The starting design is an 89-residue minibinder against a peptidase C39 domain-containing protein from Chloroflexota.

Target sequence: MPAPTILHDVSHVQQRHDGDCLAACVAMLLDSLDRHIAYAELVRLLRIRAYGAPASNVRLLSALDFDVTYSVTDLSGLEVLLRQGVCVILFVRTGELPYWAYSTDHALLCVGCDEQCFYVQDPHLNDGPIKVSRGDLELAWLEHDYRYATVKPR

Starting binder sequence: MLDDFALIYDEKEILGFKVKKYIYEDAAVAIAENKSGRILQVVMDEDGKVSVGYFRPEILGDKFLKLLKELLEIVEELVEIRKEILKRR

A model of the two together, with the target as the first chain:
Amino acid sequence: MPAPTILHDVSHVQQRHDGDCLAACVAMLLDSLDRHIAYAELVRLLRIRAYGAPASNVRLLSALDFDVTYSVTDLSGLEVLLRQGVCVILFVRTGELPYWAYSTDHALLCVGCDEQCFYVQDPHLNDGPIKVSRGDLELAWLEHDYRYATVKPR
Amino acid sequence: MLDDFALIYDEKEILGFKVKKYIYEDAAVAIAENKSGRILQVVMDEDGKVSVGYFRPEILGDKFLKLLKELLEIVEELVEIRKEILKRR
Repeated sequence: MPAPTILHDVSHVQQRHDGDCLAACVAMLLDSLDRHIAYAELVRLLRIRAYGAPASNVRLLSALDFDVTYSVTDLSGLEVLLRQGVCVILFVRTGELPYWAYSTDHALLCVGCDEQCFYVQDPHLNDGPIKVSRGDLELAWLEHDYRYATVKPR
Repeated sequence: MLDDFALIYDEKEILGFKVKKYIYEDAAVAIAENKSGRILQVVMDEDGKVSVGYFRPEILGDKFLKLLKELLEIVEELVEIRKEILKRR
């Protein structure tokens, strides 16, 4: 049986409210770096609102001891980041994801890949990671121009 | 609890849904809910870009276009109110 080529060990955090996906993605990512910030504090730091937050609010973490990248790339760039040990926040439209029943703007954390799929922690779900085919993930991600974020200790 | 960032919050019932209205410094938002949760969401940012969250297609059915139109009209009104608020600052 083929195994994932890359899979980072990231503990799942489900979002607490419909607008919290970015905060949950950041919580999972920071936990994987052994940096703990309380979920409620992340909500404040990221200025999470009733509807959510602009994706660019991830940059607000740079006021702490983090280097934040908020940029665009492609599937090859995503694989390079994963090989370097970096988990990547992806900004997507959920209508293209086969396990979503509805369509909205969303953030999820990419934690691995194999030849056919990416492995994502989706804060919408109560557990993870899950597999998403490369084609399905690309369609969802393209809706946001391959927008991504990474957060690293400074 | 209501978020700490809204400049204005208001509620209205439309087509049997509770519609929550928010004005932020950089967005105008209308969210329709029922007791099952969030149904339809319209956000217009400061550049005029509209984002629609369509959470419960099975509940809306043929009401989707009517509710969407109502929420878009609300958001356009909220944009004008936001402009007035920001002028006074």

The binder's strands 2 to 4 and nearby loops gather around a target loop carrying Arg49, Ala50 and Tyr51. Its strand 5 makes backbone hydrogen bonds with target Arg93 and Ser103. All structures and binding effects described here are computed, not measured.

## Candidate 1

Binder Tyr22, which rests against target Ala50, changes to Gln, and Ala27, which grazes target Tyr51, changes to Leu. The candidate ranks far worse, and no reliable pose emerges. Losing the ring beside Ala50 may be responsible, but the two substitutions cannot be separated.

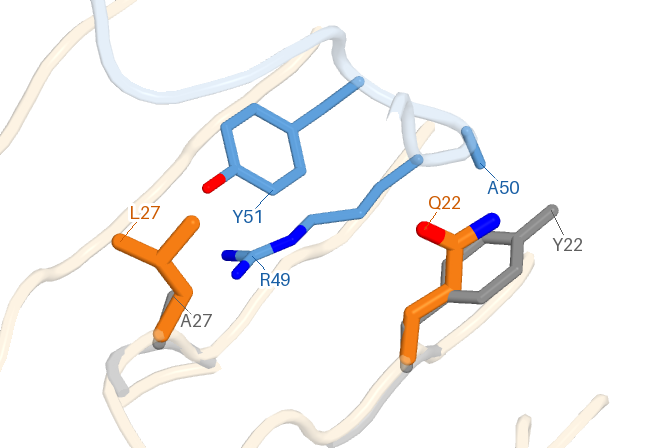
Tyr22 to Gln and Ala27 to Leu, overlaid on the earlier pose near Arg49, Ala50 and Tyr51, with old side chains gray, new ones orange and target residues blue. Only one of the repeated predictions is pictured each time, with dashes for its possible hydrogen bonds; some don't hold up in repeat predictions, and the text doesn't count them.

## Candidate 2

Binder Asp3 to Ala is paired with Phe5 to Trp. Asp3 contacts target Arg49 and hydrogen-bonds to the Ala50 backbone, while Phe5 lies against target Arg47 and Arg49. Computed binding goes down. The pose shifts and both new residues meet target Arg44 instead, suggesting that the original pair helps position the binder.

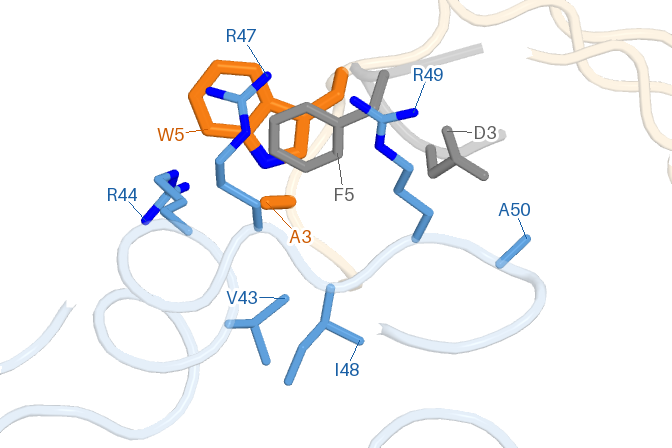
Asp3 to Ala and Phe5 to Trp, with target Arg44, Arg47, Arg49 and Ala50.

## Candidate 3

The substitution is binder Ala27 to Trp, on strand 3 at the fringe of target Tyr51. The ranking is essentially unchanged. The indole reaches target Gly52, Ala53 and Pro54, and binder Tyr22, Glu33 and Arg38 pick up Tyr51. However, binder Tyr24 and Val29 let go of that ring, and Tyr24 loses its bond to Ala50, so gains and losses probably cancel.

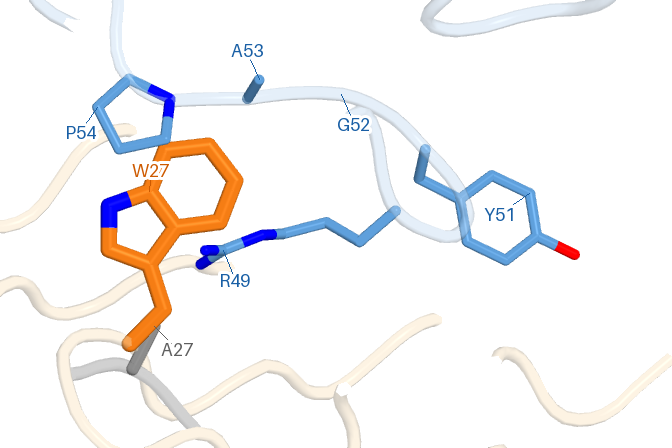
Ala27 to Trp, with target Tyr51, Gly52, Ala53 and Pro54.

## Candidate 4

On strand 4, binder Val43 to Met replaces a side chain that sits against target Tyr51. The result is a poorer predicted binder. Methionine still touches the ring, so the contacts do not explain the drop; a compact, branched residue may simply fit better.

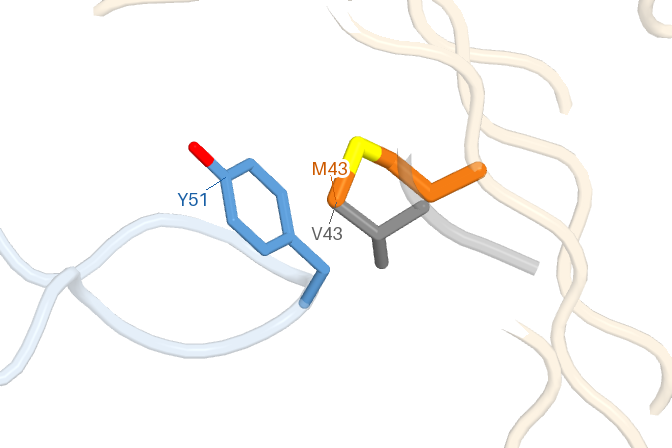
Val43 to Met, beside target Tyr51.

## Candidate 5

Binder Val52 to Ile enlarges a strand 5 residue whose backbone hydrogen-bonds to target Arg93. The predicted effect is neutral. Ile52 has no persistent target contact, while binder Asp4 now touches target Arg44. The starting design remains the running best.

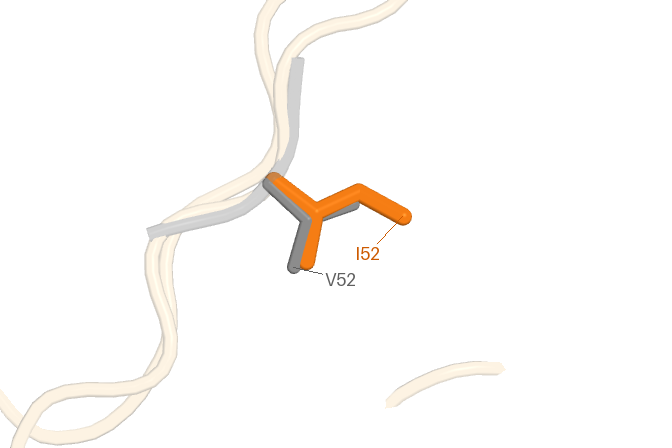
Val52 to Ile, with the old binder overlaid on the new pose and no target residue close enough to draw.

## Candidate 6

Binder Tyr24, on strand 2, lies against target Arg49 and Tyr51 and hydrogen-bonds to the Ala50 backbone. With Tyr24 to Leu, computed binding goes down sharply, and the model finds no dependable pose. Leucine has neither a ring nor a polar tip, and it probably cannot hold this loop as tyrosine does.

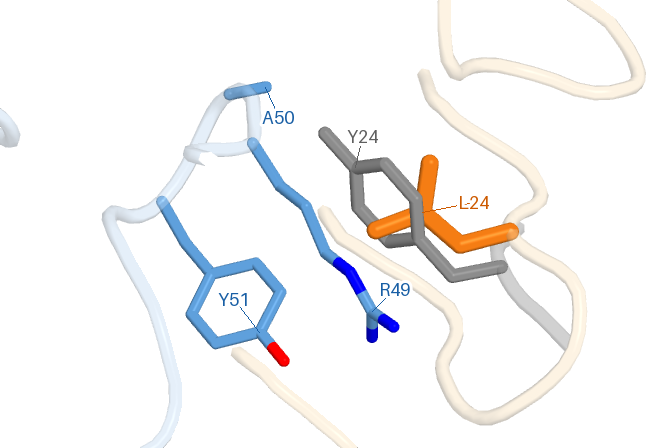
Tyr24 to Leu, with target Arg49, Ala50 and Tyr51.

## Candidate 7

Binder Tyr24 to Asp comes with Val43 to Leu. Both old residues touch target Tyr51, and Tyr24 also engages Arg49 and Ala50. The candidate ranks level with the running best.

Asp24 forms a salt bridge with Arg49 and hydrogen-bonds to Tyr51, while Leu43 stays against that ring. Binder Glu25 pairs with target Arg47, but binder Asp26 loses its bridge to Arg49 and Asp3 its bond to Ala50. Polar contacts appear able to stand in for the ring at position 24, at least alongside Leu43.

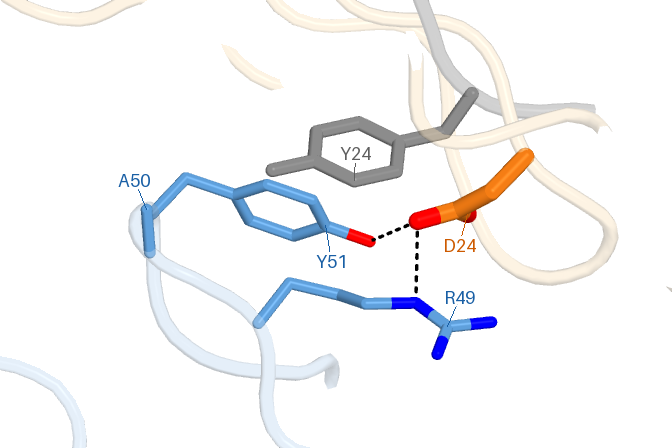
Tyr24 to Asp, with target Arg49, Ala50 and Tyr51.

## Candidate 8

The substitutions are binder Phe5 to Asp, where the ring leans on target Arg47 and Arg49, and Ala27 to Leu, at the edge of target Tyr51. The predicted effect is negative. Asp5 forms salt bridges with both arginines and Leu27 meets Tyr51, yet binder Asp3, Tyr24 and Ile31 all lose interactions with target Ala50. Exposed charge pairs may be poor compensation for a close fit around that residue.

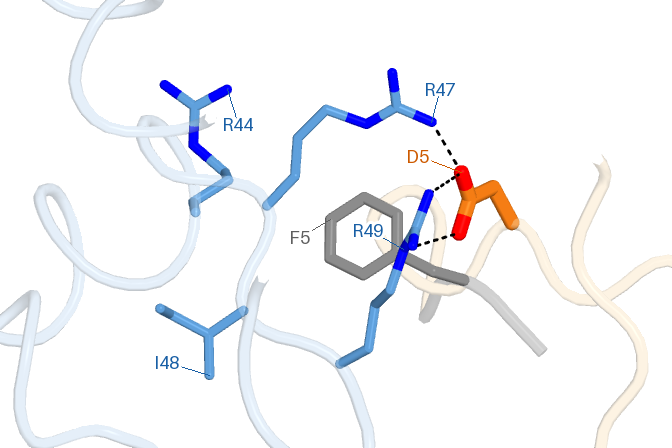
Phe5 to Asp, with target Arg44, Arg47, Ile48 and Arg49.

## Candidate 9

Binder Asp3 to Thr and Tyr24 to Phe alter residues that each contact target Arg49 and hydrogen-bond to the Ala50 backbone. This is a much poorer predicted binder, with no trustworthy placement on the target. Phenylalanine keeps the ring but lacks the hydroxyl. Together with the Leu and Asp results, this suggests that position 24 needs a hydrogen-bonding group, although Thr3 may share the blame.

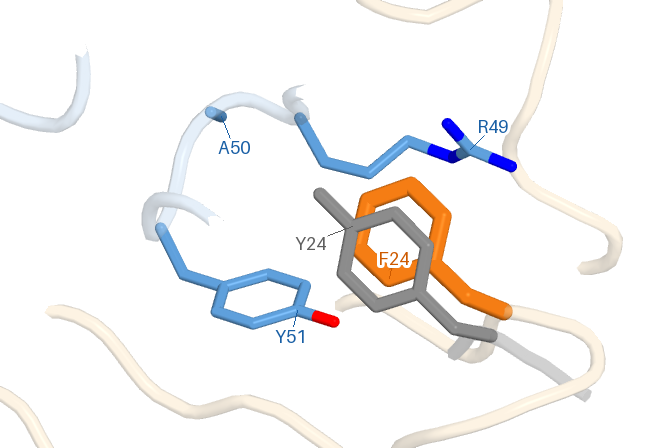
Tyr24 to Phe, with target Arg49, Ala50 and Tyr51.

## Candidate 10

Binder Tyr22 to Phe removes the hydroxyl from a ring resting on target Ala50. It ranks worse. Phe22 keeps that contact, but the pose shifts: binder Arg56 gains target Tyr102, while Asp3 loses its bond to Ala50 and Phe5 leaves target Arg47. The hydroxyl may help set the binder's position indirectly.

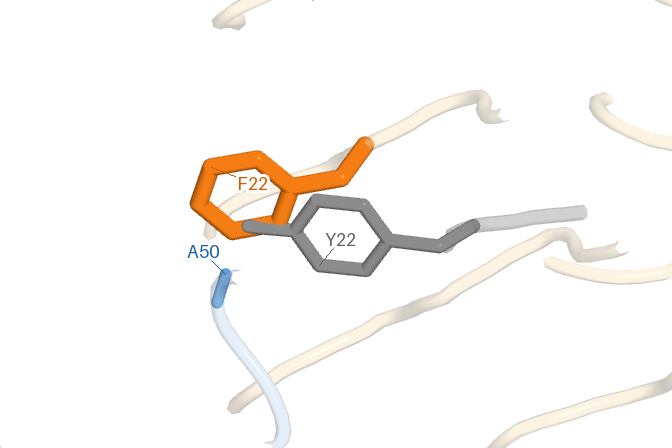
Tyr22 to Phe, beside target Ala50.

## Candidate 11

Binder Gln41, on strand 4 against target Tyr51, changes to Met. The predicted effect is strongly negative, and the complex has no convincing pose. The side chains are similar in size, so the amide's polarity probably matters, even though the starting model shows no hydrogen bond from it to the target.

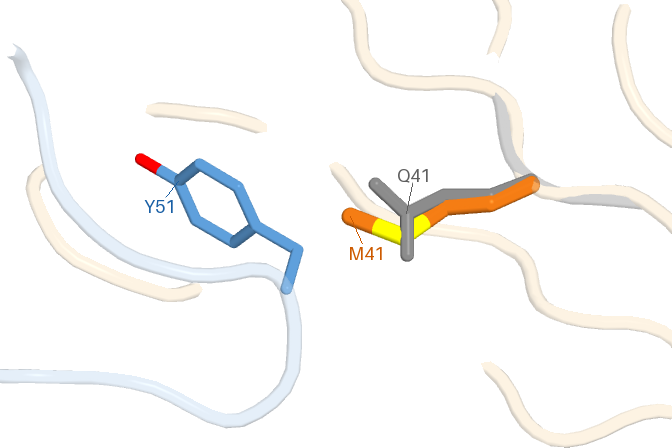
Gln41 to Met, overlaid on the earlier pose beside target Tyr51.

## Candidate 12

In the loop after strand 5, binder Phe55 to Asp replaces a ring that lies against target Tyr102. Computed binding goes up, and this candidate becomes the running best.

Asp55 only brushes target Ala101 and Tyr102. Binder Arg38 now contacts Tyr102, the Gly53 backbone hydrogen-bonds to it, and Tyr54 settles against target Ser103, although Ile31 leaves Ala50. Removing the bulky ring plausibly lets strand 5 lie closer to the target.

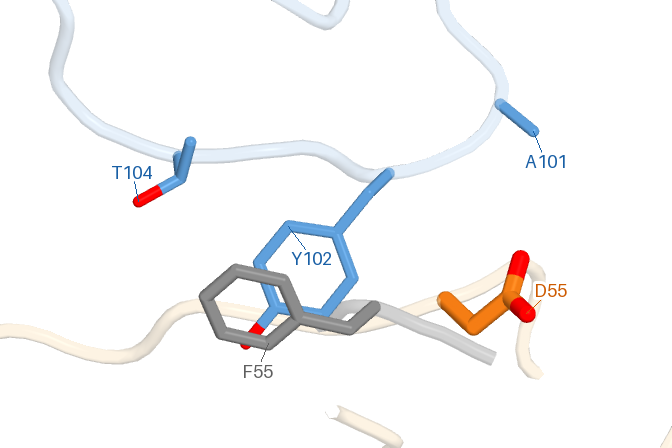
Phe55 to Asp, with target Ala101, Tyr102 and Thr104.

## Candidate 13

With Asp55 retained, binder Asp26 to Glu is combined with Val29 to Ala. Asp26 forms a salt bridge with target Arg49, and Val29 touches target Tyr51. The candidate is a better predicted binder, and both substitutions are carried forward.

Glu26 keeps the bridge and adds a hydrogen bond to Tyr51, which Ala29 still touches. Binder Gln41 now bonds to the Tyr51 backbone and Ile31 regains Ala50, while Phe5 leaves target Arg47 and Ile48, and Ser51 loses its bond to target Asp105. A longer acid and a smaller neighbor may together seat Tyr51 better, but neither is tested alone.

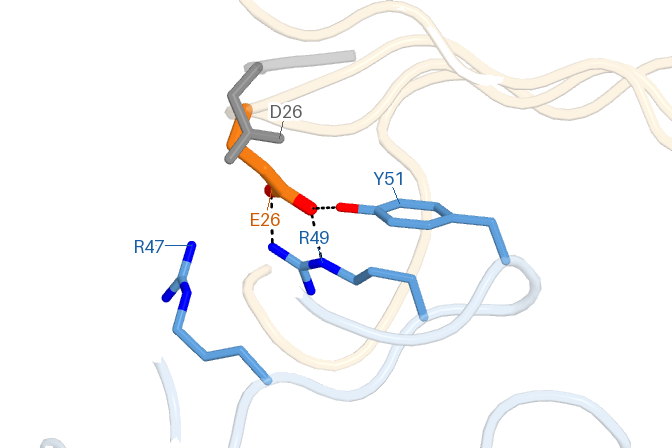
Asp26 to Glu, with target Arg47, Arg49 and Tyr51.

## Candidate 14

Binder Val52 to Ile is applied to the new running best, where the Val52 backbone bonds to target Arg93. Computed binding holds steady. Ile52 keeps the bond, as is reasonable for a main-chain interaction.

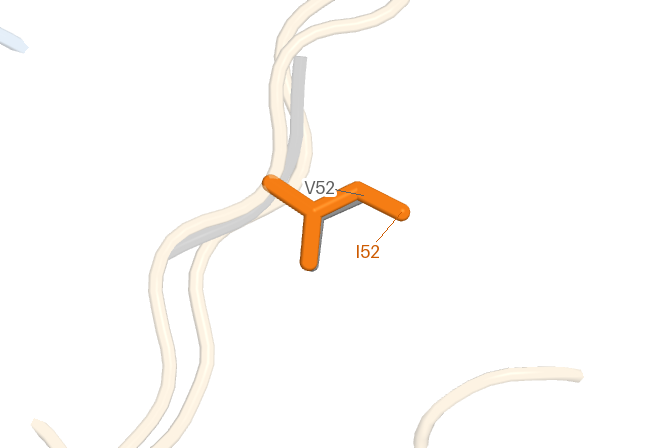
Val52 to Ile, with no target residue close enough to draw.

## Candidate 15

Binder Ile8 to Arg, at a strand 1 position with no lasting target contact, accompanies Val52 to Ile, at the backbone link to target Arg93. The ranking stays about the same. Arg8 finds no steady partner on the target and the link persists, so neither side chain seems to contribute directly.

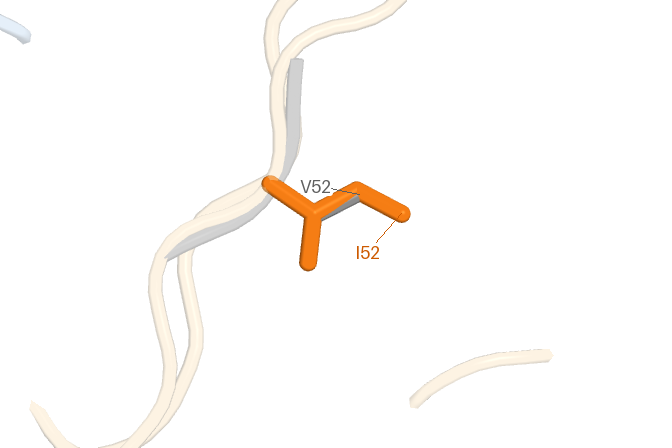
Val52 to Ile, with no target residue in drawing range.

## Candidate 16

The substitutions are binder Ile39 to Lys and Ser51 to Thr, where the old residues lightly touch target Tyr102 and Asp105, respectively. The candidate ranks worse. Lys39 forms a salt bridge with target Asp18 and lies against Tyr102, but binder Arg38 loses those same interactions. Thr51 only skims target Arg93 and Asp105. The lysine probably displaces a better-suited arginine, though an effect of Thr51 cannot be excluded.

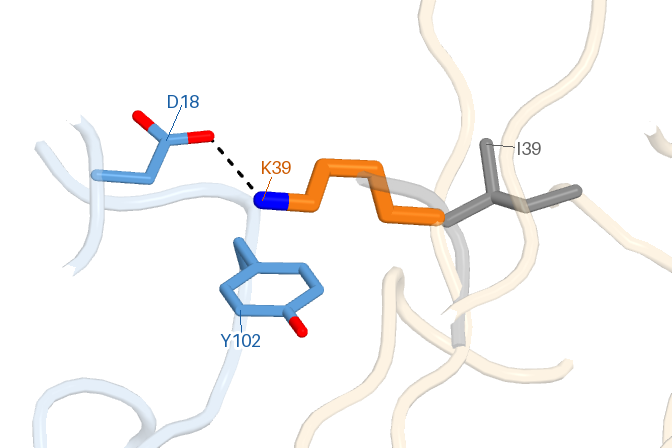
Ile39 to Lys, with target Asp18 and Tyr102.

## What the predictions favor

The best design overall is candidate 13, carrying Asp26 to Glu, Val29 to Ala and Phe55 to Asp. It ranks far better than the starting design, and its interface is modelled with confidence.

Final binder sequence: MLDDFALIYDEKEILGFKVKKYIYEEAAAAIAENKSGRILQVVMDEDGKVSVGYDRPEILGDKFLKLLKELLEIVEELVEIRKEILKRR

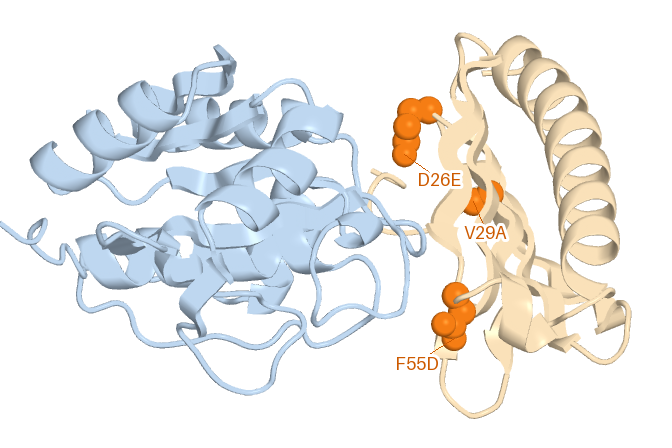
The final complex, with the target pale blue, the binder pale orange and side chains that differ from the start as orange spheres.

The predictions favor enclosing the target's Arg49 to Tyr51 loop with a mixture of snug packing and polar groups. Binder Tyr22 and Ile31 cover Ala50, while Ala27, Ala29 and Val43 offer compact surfaces to Tyr51. Position 24 appears to need a hydrogen-bonding side chain, position 41 favors Gln over Met, and Glu26, paired with Ala29, links Arg49 to Tyr51.

At the second patch, the models favor backbone hydrogen bonds from binder residues 52 to 54 to target Arg93, Tyr102 and Ser103. They also favor Asp over a bulky ring at position 55, and Arg38 left free to engage target Asp18 and Tyr102.

The changes to avoid are purely nonpolar replacements at binder positions 22, 24 and 41, Met at 43, and probably a competing positive charge at 39. Extra salt bridges or bulk bring no predicted benefit in these candidates when they displace existing contacts.